# Editing a nanobody against a PaaI family thioesterase

The target was a PaaI family thioesterase from Weissella ceti.

Target sequence: MTVSKFFHLNAEILTAELVTVTLPITAQTKQPYGVVHGGINALIAEEAASLGANEALKAADRTDVVAVGVDIQTHHLAAVSQGVLEGRATPIHIGGRIQTWKVSIREMITDTPTAFSTVTLTTMPLPK

Starting nanobody, numbered sequentially along the chain: EVQLVESGGGLVQAGGSLRLSCVASGINIKNKLMAWYRQPPGNERDWVATIYNGRIYYADSVKGRFTVSRDNAKNTLYLQMNSLEPEDTATYYCWDKKYKIWGQGTLVTVSS

A model of the two together, with the target as the first chain:
Amino acid sequence: MTVSKFFHLNAEILTAELVTVTLPITAQTKQPYGVVHGGINALIAEEAASLGANEALKAADRTDVVAVGVDIQTHHLAAVSQGVLEGRATPIHIGGRIQTWKVSIREMITDTPTAFSTVTLTTMPLPK
Amino acid sequence: EVQLVESGGGLVQAGGSLRLSCVASGINIKNKLMAWYRQPPGNERDWVATIYNGRIYYADSVKGRFTVSRDNAKNTLYLQMNSLEPEDTATYYCWDKKYKIWGQGTLVTVSS
């Protein structure tokens, strides 16, 4: 059971220029007071940015490496308790070793913004 | 004028099934974000399910028991409700995101 399967994270758009992922709000995503746990925003941001970074590596014919997260900063905005979270990741900078992505997260039915994140990633060699 | 009209509610015993319809007029619902909500007596309105393009999402409480579908030719959104429980008793509403409109609702009562 992967994190993506456990939380039903699905990539809806998956390119080097734009990634969208969705995560339905469930009991497993909530903190004890009934709103989405703030860490779920960070999870979405990490997933969306990692997917985008790997797409950028593929587009640059860098199939010998994988993107790995170095840093994530998440600014939590409105709290929500139901619906579907959507993260939209776009690149800020794609370098040879370091990529920086921004991720906007919202509850997609009401358009309520729940977070904004920046994610810094580096490359790691794939095992042979 | 954009309107959503729900129908198909009624009284059903626990374990039973109902199919709700939401007929849209003044809007083409194809590929649009549409949702089902419900309001239990004396409570706030709860999200039930959402359809957007070919993607369908469900609340925990209904996943595996309820199914959303869309008939573009009839401009109608459906909610098939199986294995109904007394906790499913509520007024069910159709919601359209583009115009932010609700239907009038259809009452579902599930008796034990």
């Amino acid at each position: 059971m992967t994190v993506s399967k456990f939380f039903h994270l699905n990539a809806e758009i998956l390119t080097a220029e734009l990634v969208t992922v969705t995560l339905p709000i469930t009991a497993q995503t909530k903190q004890p007071y009934g709103v989405v746990h703030g860490g779920i925003n960070a999870l979405i941001a990490e997933e969306a940015a990692s997917l985008g970074a790997n797409e950028a590596l593929k587009a640059a014919d860098r199939t010998d490496v994988v993107a790995v997260g170095v840093d994530i900063q998440t600014h939590h905005l409105a709290a929500v308790s139901q619906g579907v979270l959507e993260g939209r990741a776009t690149p800020i900078h794609i370098g040879g070793r370091i990529q920086t992505w921004k991720v906007s997260i919202r509850e997609m039915i009401t358009d309520t913004p729940t977070a904004f994140s920046t994610v810094t990633l580096t490359t790691m060699p794939l095992p042979k | 004028e954009v309107q959503l009209v729900e129908s198909g509610g009624g009284l059903v015993q626990a374990g039973g099934s109902l199919r709700l319809s939401c007929v849209a007029s003044g809007i083409n619902i194809k590929n649009k974000l549409m949702a089902w909500y419900r309001q239990p007596p004396g409570n706030e309105r709860d999200w039930v399910a959402t359809i957007y393009n070919g993607r369908i999402y469900y609340a925990d409480s209904v996943k595996g028991r309820f199914t959303v579908s869309r008939d573009n030719a009839k401009n109608t959104l459906y909610l098939q409700m199986n294995s109904l429980e007394p906790e499913d008793t509520a007024t069910y509403y159709c919601w359209d995101k583009k115009y932010k409109i609700w239907g009038q609702g259809t009452l579902v009562t599930v008796s034990s």

All structures were computed, and every effect on binding is a prediction drawn from them rather than a measurement.

## Round 1: tyrosine 52 to glycine, arginine 55 to leucine

Both edits lay in the binder's CDR2, where Tyr52 rested against target Met108 and Arg55 formed a salt bridge with target Glu12. The modelled interface deteriorated sharply, so the starting design remained the reference for comparison. No reliable placement emerged for the variant. Losing the ring, the positive charge or both may have been responsible.

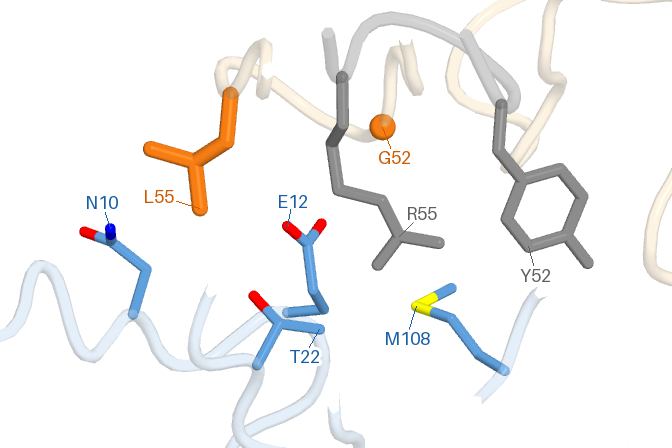
Tyrosine 52 to glycine and arginine 55 to leucine near target Asn10, Glu12, Thr22 and Met108, with old side chains gray, new ones orange and target residues blue. Only one of the repeated predictions is pictured each time, with dashes for its possible hydrogen bonds; the discussion ignores those that don't recur across predictions.

## Round 2: tyrosine 52 to asparagine, asparagine 53 to histidine

Binder Tyr52 touched target Met108, while its neighbor Asn53 had no consistent partner. The modelled interface improved, and both edits entered the reference. Asn52 still reached Met108, and His53 made no lasting contact. The contacts did not explain the gain, but position 52 evidently could do without a ring.

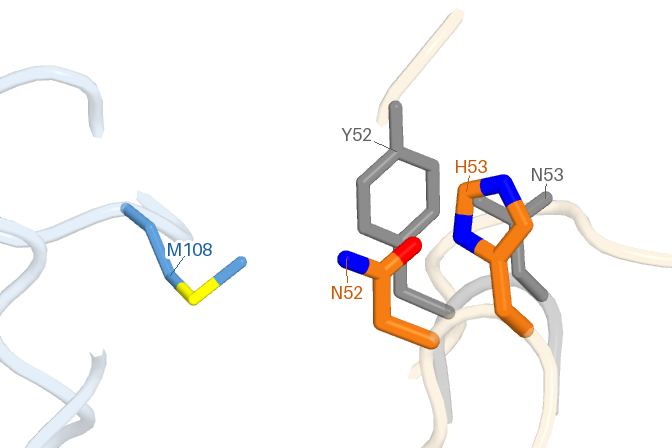
Tyrosine 52 to asparagine and asparagine 53 to histidine, with target Met108.

## Round 3: arginine 55 to glutamate, tyrosine 57 to aspartate

Binder Arg55 engaged target Asn10 and Glu12. Tyr57, also in CDR2, hydrogen-bonded to Glu12 and Thr22 and covered Thr22, Pro24 and Val84 on the target. This pair caused a large deterioration in the modelled interface and was discarded. The binder docked differently, with Glu55 disengaged and Asp57 hydrogen-bonded to target His8. The acidic Glu12 probably repelled the new carboxylates.

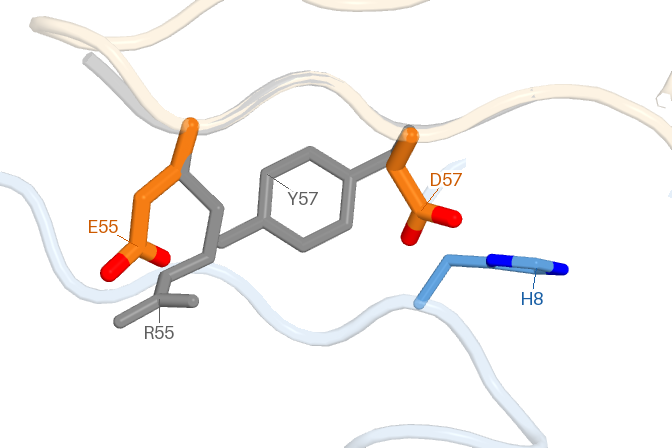
Arginine 55 to glutamate and tyrosine 57 to aspartate near target His8, with the old binder laid onto the new pose.

## Round 4: asparagine 31 to glycine, glycine 54 to arginine

Neither Asn31 in the binder's CDR1 nor Gly54 in CDR2 regularly touched the target. With these edits the modelled interface improved, giving a new reference. Gly31 made no steady contact, but Arg54 hydrogen-bonded to the backbone of target Ala11 and Glu12. Binder Ala35 also met target Ile109, although Trp47, Asn52 and Arg55 each lost some packing. The long arginine reaching a target strand was a plausible cause, but neither edit was tested alone.

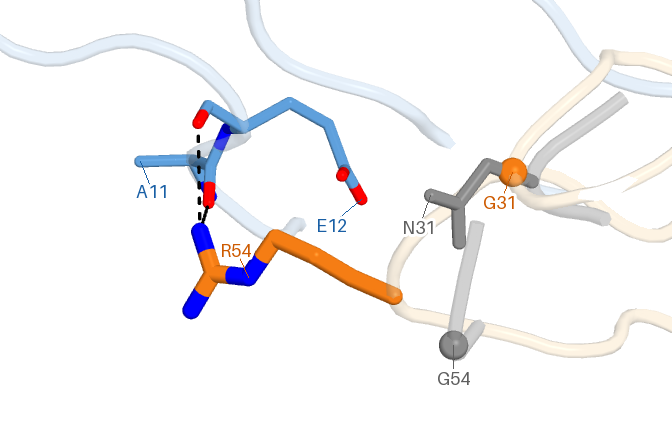
Asparagine 31 to glycine and glycine 54 to arginine, with target Ala11 and Glu12.

## Round 5: tyrosine 57 to leucine, tryptophan 95 to isoleucine

Binder Tyr57 lay over target Thr22, Pro24 and Val84, and Trp95 in CDR3 pressed against target Ile109. The modelled interface deteriorated severely, and the reference stood. The complex could not be predicted with confidence. Although both replacements were hydrophobic, their smaller, branched shapes may not have filled the space left by flat rings.

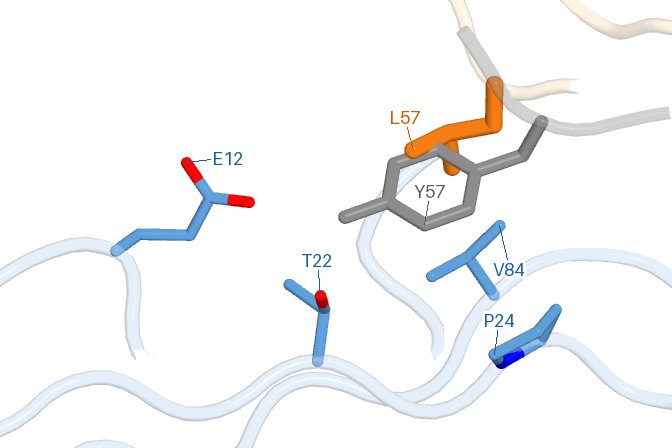
Tyrosine 57 to leucine, with target Glu12, Thr22, Pro24 and Val84.

## Round 6: arginine 54 to glutamine, tyrosine 57 to arginine

Binder Arg54 bonded to the target backbone at Ala11 and Glu12, and Tyr57 bonded to Glu12 and Thr22. A steep deterioration of the modelled interface ruled out the pair. The binder's position was left uncertain. Arginine at 57 could in principle pair with Glu12, but probably suited the nonpolar Pro24 and Val84 poorly.

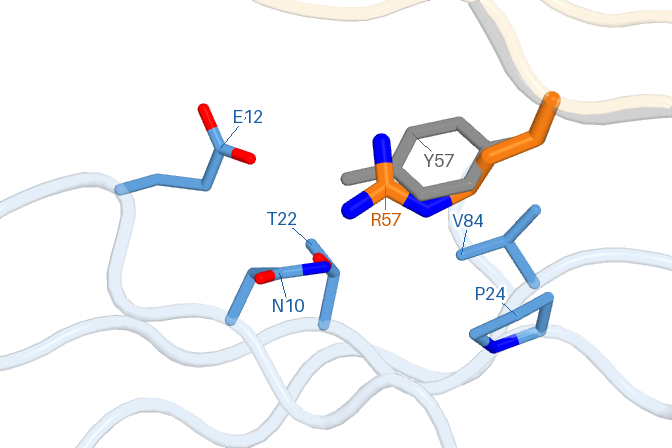
Tyrosine 57 to arginine, laid onto the earlier pose, with target Asn10, Glu12, Thr22, Pro24 and Val84.

## Round 7: arginine 54 to tyrosine, arginine 55 to lysine

Binder Arg54 held the target backbone, while Arg55 touched Asn10 and paired with Glu12. The modelled interface deteriorated, and both arginines were retained. Tyr54 leaned against Glu12 without the backbone bonds, and Lys55 kept Asn10 but lost the salt bridge. Binder Asn52 gained a hydrogen bond to Glu12, apparently too little to compensate. Positive charge alone did not seem to reproduce arginine's reach and bonding geometry.

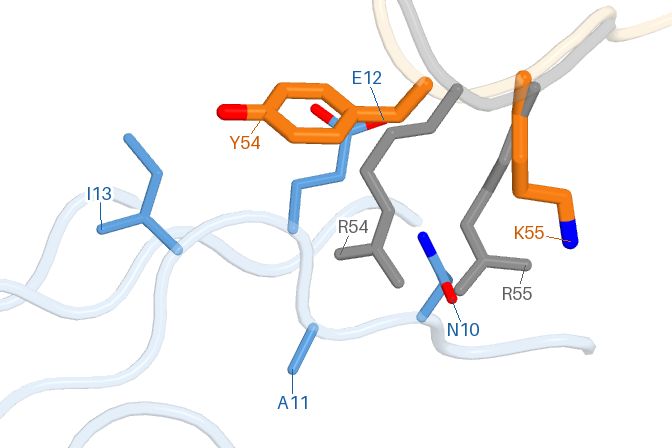
Arginine 54 to tyrosine and arginine 55 to lysine, with target Asn10, Ala11, Glu12 and Ile13.

## Round 8: arginine 54 to glycine, tyrosine 57 to valine

These edits removed binder Arg54, with its bonds to the target backbone, and the ring covering target Thr22, Pro24 and Val84. The modelled interface deteriorated greatly, and neither was kept. No dependable arrangement was found. Since earlier designs had docked with Gly54, the short valine was the likelier culprit.

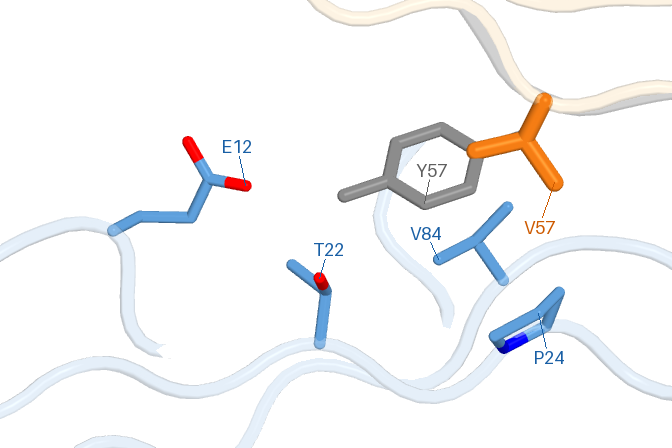
Tyrosine 57 to valine, laid onto the earlier pose, with target Glu12, Thr22, Pro24 and Val84.

## Round 9: tyrosine 57 to tryptophan

Binder Tyr57 combined hydrogen bonds to target Glu12 and Thr22 with contacts to Thr22, Pro24 and Val84. This single edit improved the modelled interface and joined the reference. Trp57 gave up the hydrogen bonds but kept the packing and extended it to target Met108. Binder Arg54 exchanged its bond to Ala11 for a salt bridge with Glu12, against which Arg55 again rested. A broad aromatic face apparently mattered more than the hydroxyl, which may also have competed with the arginines for Glu12.

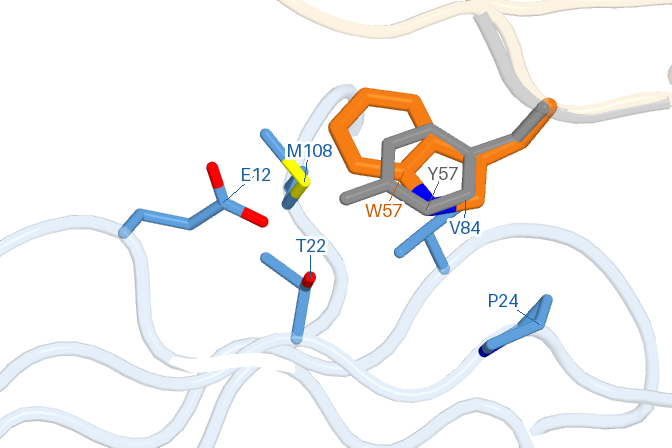
Tyrosine 57 to tryptophan, with target Glu12, Thr22, Pro24, Val84 and Met108.

## Round 10: lysine 97 to tryptophan, lysine 100 to tyrosine

Both CDR3 lysines formed salt bridges with target Asp111. Lys97 also bonded to the backbone of target Met108 and touched Ile109, though it sat near the like-charged Arg106. The modelled interface deteriorated drastically, so the lysines stayed. The variant had no trustworthy docking position. Losing the partners of Asp111 probably outweighed any relief from repulsion by Arg106.

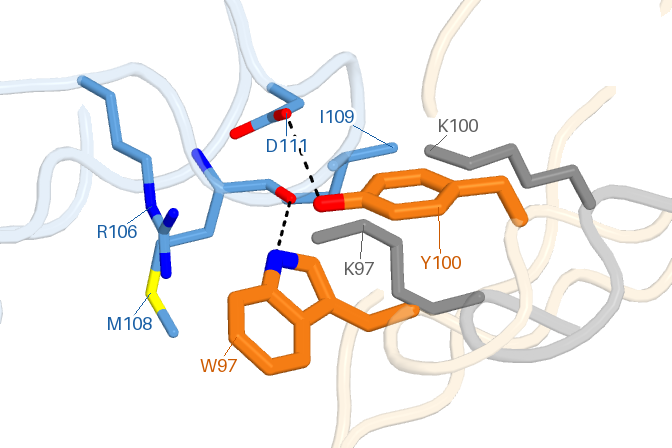
Lysine 97 to tryptophan and lysine 100 to tyrosine, with target Arg106, Met108, Ile109 and Asp111.

## Round 11: arginine 55 to proline

Binder Arg55 lay against target Asn10 and Glu12, pairing with the latter's charge. On its own, this edit made the modelled interface deteriorate sharply, and it was dropped. Pro55 only grazed Glu12. Binder Leu33 lost target Met108 and Ile109, and Ala35 lost Ile109, though Trp47 regained it. Besides removing the salt bridge, proline may have constrained the loop and altered how the binder sat.

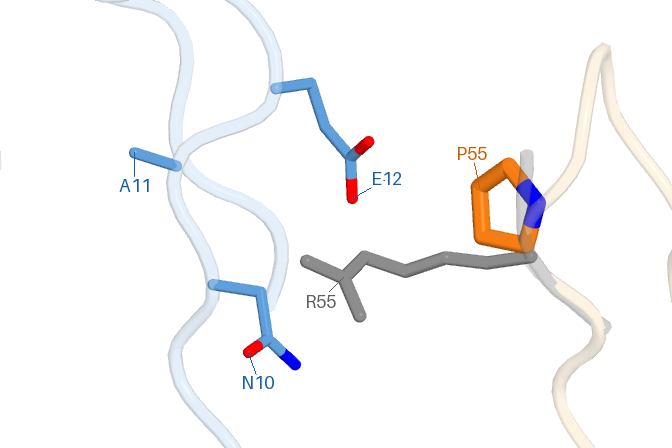
Arginine 55 to proline, with target Asn10, Ala11 and Glu12.

## Round 12: alanine 35 to proline, arginine 55 to threonine

Ala35 in the binder's CDR1 touched target Ile109, and Arg55 paired with target Glu12. The modelled interface deteriorated, leaving the reference unchanged. Pro35 kept Ile109, binder Trp47 joined it there, and Thr55 hydrogen-bonded to Glu12. However, neither position 54 nor 55 now made a salt bridge, suggesting that a neutral bond was an incomplete substitute.

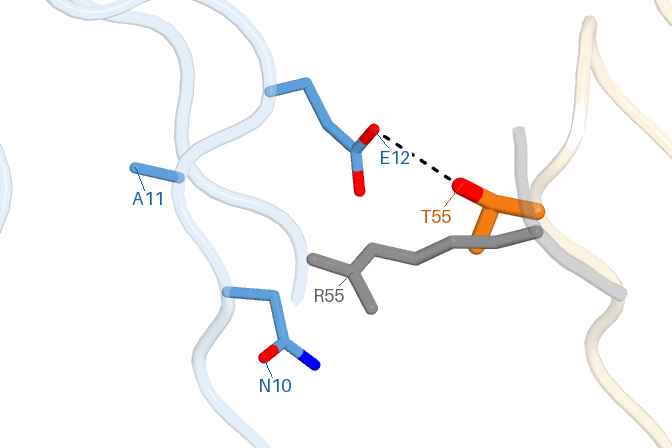
Arginine 55 to threonine, with target Asn10, Ala11 and Glu12.

## Round 13: asparagine 52 to aspartate, tryptophan 57 to tyrosine

Binder Asn52 by now only brushed target Met108, whereas Trp57 spanned Thr22, Pro24, Val84 and Met108. The result was a large deterioration in the modelled interface, and the pair was rejected. Asp52 remained marginal, Tyr57 covered only Thr22 and Val84, and binder Leu33, Ala35 and Tyr37 lost hydrophobic contacts. The drop exceeded the gain of round 9, so the added negative charge probably contributed.

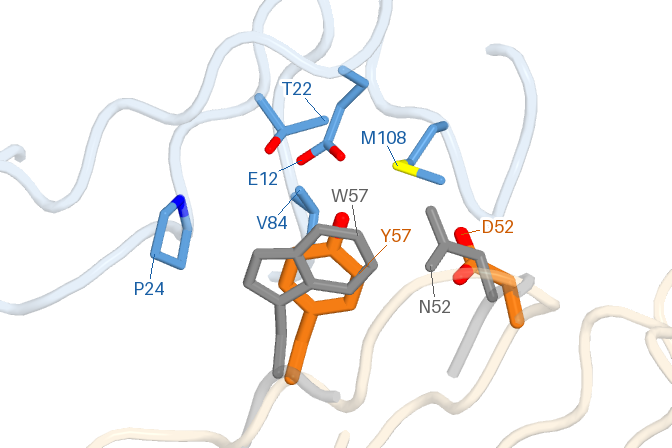
Asparagine 52 to aspartate and tryptophan 57 to tyrosine, with target Glu12, Thr22, Pro24, Val84 and Met108.

## Round 14: alanine 35 to methionine, lysine 100 to arginine

Binder Ala35 met target Ile109, and Lys100 paired with target Asp111. The modelled interface deteriorated markedly, and neither edit was carried forward. Both new residues kept those partners, but the binder shifted, and its Leu33, Thr50 and Lys97 lost Ile109. The longer methionine may have crowded the space that received this isoleucine.

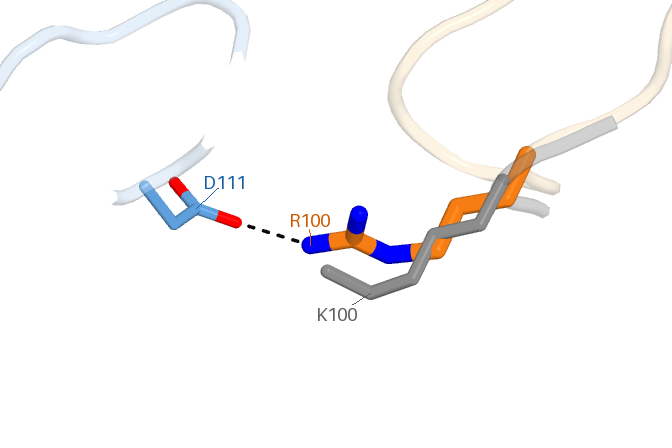
Lysine 100 to arginine, with target Asp111.

## Round 15: leucine 33 to asparagine

Leu33 in the binder's CDR1 nestled against target Met108 and Ile109. The edit caused the modelled interface to deteriorate, so leucine stayed. Asn33 hardly reached either residue, although binder Arg54 recovered its backbone bond to target Ala11. A polar amide was probably a poor match for these nonpolar side chains.

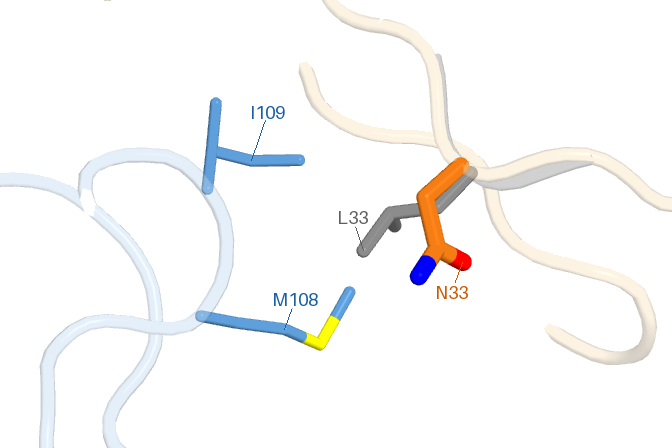
Leucine 33 to asparagine, with target Met108 and Ile109.

## Round 16: alanine 35 to glycine, tryptophan 57 to tyrosine

The methyl group of binder Ala35 touched target Ile109, and Trp57 reached from target Thr22 to Met108. The modelled interface deteriorated steeply, and the reference held. Gly35 lost Ile109. Tyr57 restored its hydrogen bonds to target Glu12 and Thr22 but missed Met108, and Arg54 lost its salt bridge. This largely undid round 9, and a gap at position 35 may have deepened the loss.

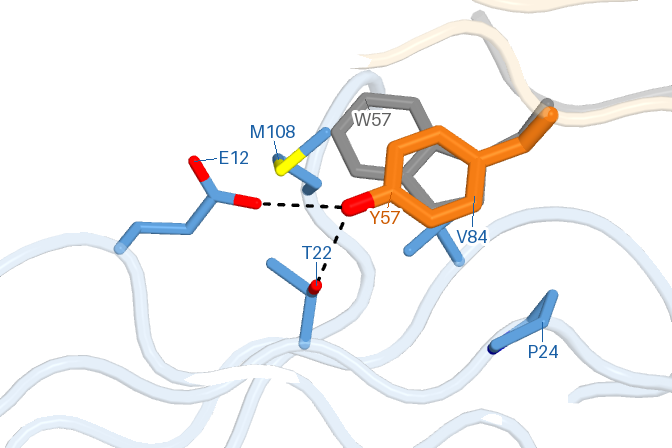
Tryptophan 57 to tyrosine, with target Glu12, Thr22, Pro24, Val84 and Met108.

## Round 17: arginine 55 to lysine, lysine 97 to methionine

Binder Arg55 paired with target Glu12, while Lys97 engaged target Asp111, Ile109 and the Met108 backbone. A severe deterioration of the modelled interface followed, and both edits were set aside. No convincing complex emerged. A Lys55 variant had still docked in round 7, which cast suspicion on methionine, similar to lysine in shape but lacking its charged amino group.

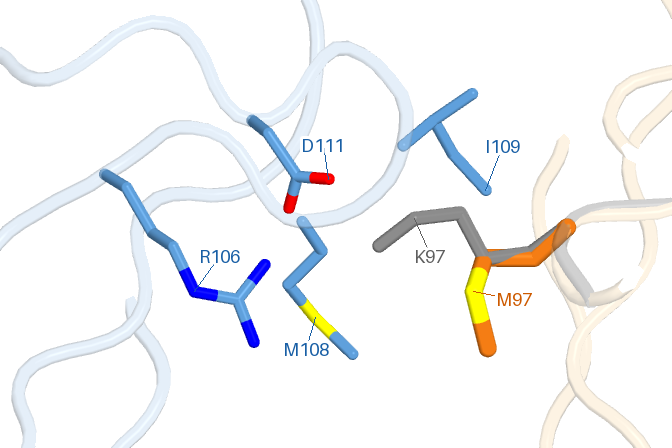
Lysine 97 to methionine, laid onto the earlier pose, with target Arg106, Met108, Ile109 and Asp111.

## Round 18: arginine 54 to serine, tryptophan 57 to leucine

Binder Arg54 held both the backbone and carboxylate of target Glu12, and Trp57 covered the patch around target Val84. The modelled interface deteriorated greatly, and the reference was kept. As with the earlier Leu57 variant, the binder could not be placed reliably. Leucine probably covered too little surface, and serine lacked arginine's reach and charge.

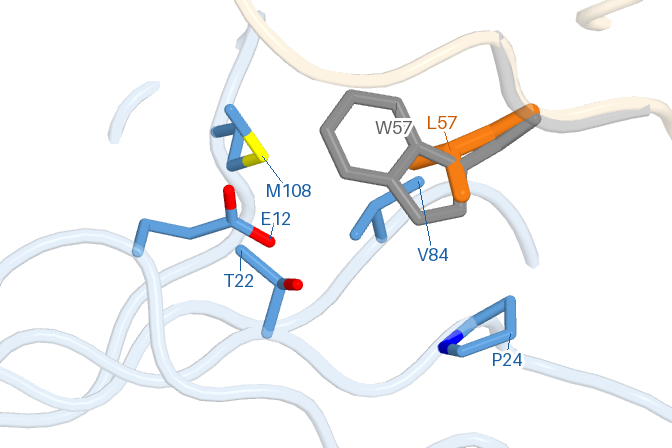
Tryptophan 57 to leucine, laid onto the earlier pose, with target Glu12, Thr22, Pro24, Val84 and Met108.

## Round 19: arginine 54 to proline, arginine 55 to glutamine

Both binder arginines formed salt bridges with target Glu12. Replacing them made the modelled interface deteriorate sharply, so they remained. Pro54 had no stable contact, Gln55 offered Glu12 a neutral hydrogen bond, and binder Leu33 and Ala35 lost their hydrophobic partners. The echo of round 11 suggested that lost charge, proline or both unsettled the wider interface.

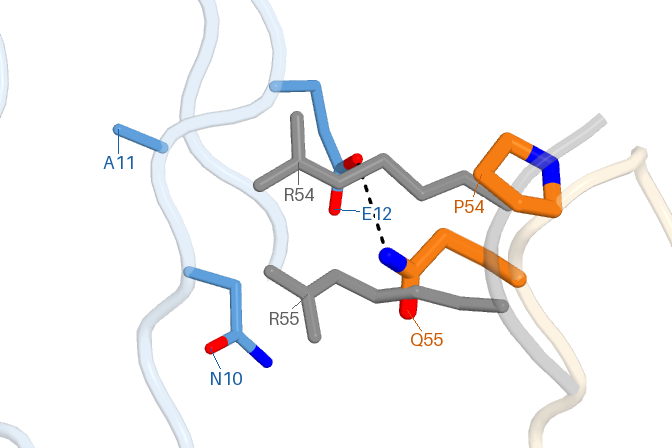
Arginine 54 to proline and arginine 55 to glutamine, with target Asn10, Ala11 and Glu12.

## The final design

The best design came from round 9. It carried asparagine 31 to glycine, tyrosine 52 to asparagine, asparagine 53 to histidine, glycine 54 to arginine and tyrosine 57 to tryptophan. Its modelled interface was greatly improved over the start and was predicted with confidence.

Final sequence: EVQLVESGGGLVQAGGSLRLSCVASGINIKGKLMAWYRQPPGNERDWVATINHRRIWYADSVKGRFTVSRDNAKNTLYLQMNSLEPEDTATYYCWDKKYKIWGQGTLVTVSS

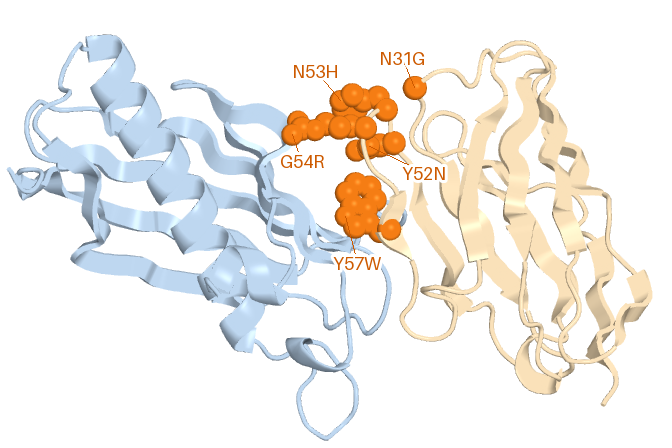
The whole final complex, with the target pale blue, the binder pale orange and side chains that differ from the start as orange spheres.

## What this target wants from a binder

The predictions favor a broad aromatic side chain at binder position 57, preferably tryptophan, over target Thr22, Pro24, Val84 and Met108. They also favor positive charge at the acidic sites: arginines at 54 and 55 for target Glu12, and lysines at 97 and 100 for target Asp111, although the lysines were only edited alongside other residues.

Target Ile109 appears to want a snug, largely nonpolar surround, supplied by binder Leu33, a small Ala35, Tyr37, Thr50 and Trp95. Framework Trp47, against target Gln82, Gly83 and Val84, and Asp60, against Thr26 and Ala27, complete the interface but were never edited.

The predictions argue against acidic or proline replacements in CDR2, nonaromatic residues at 57, a polar residue at 33 and uncharged replacements for the salt-bridge partners. More tentatively, they disfavor either enlarging or removing the side chain at 35.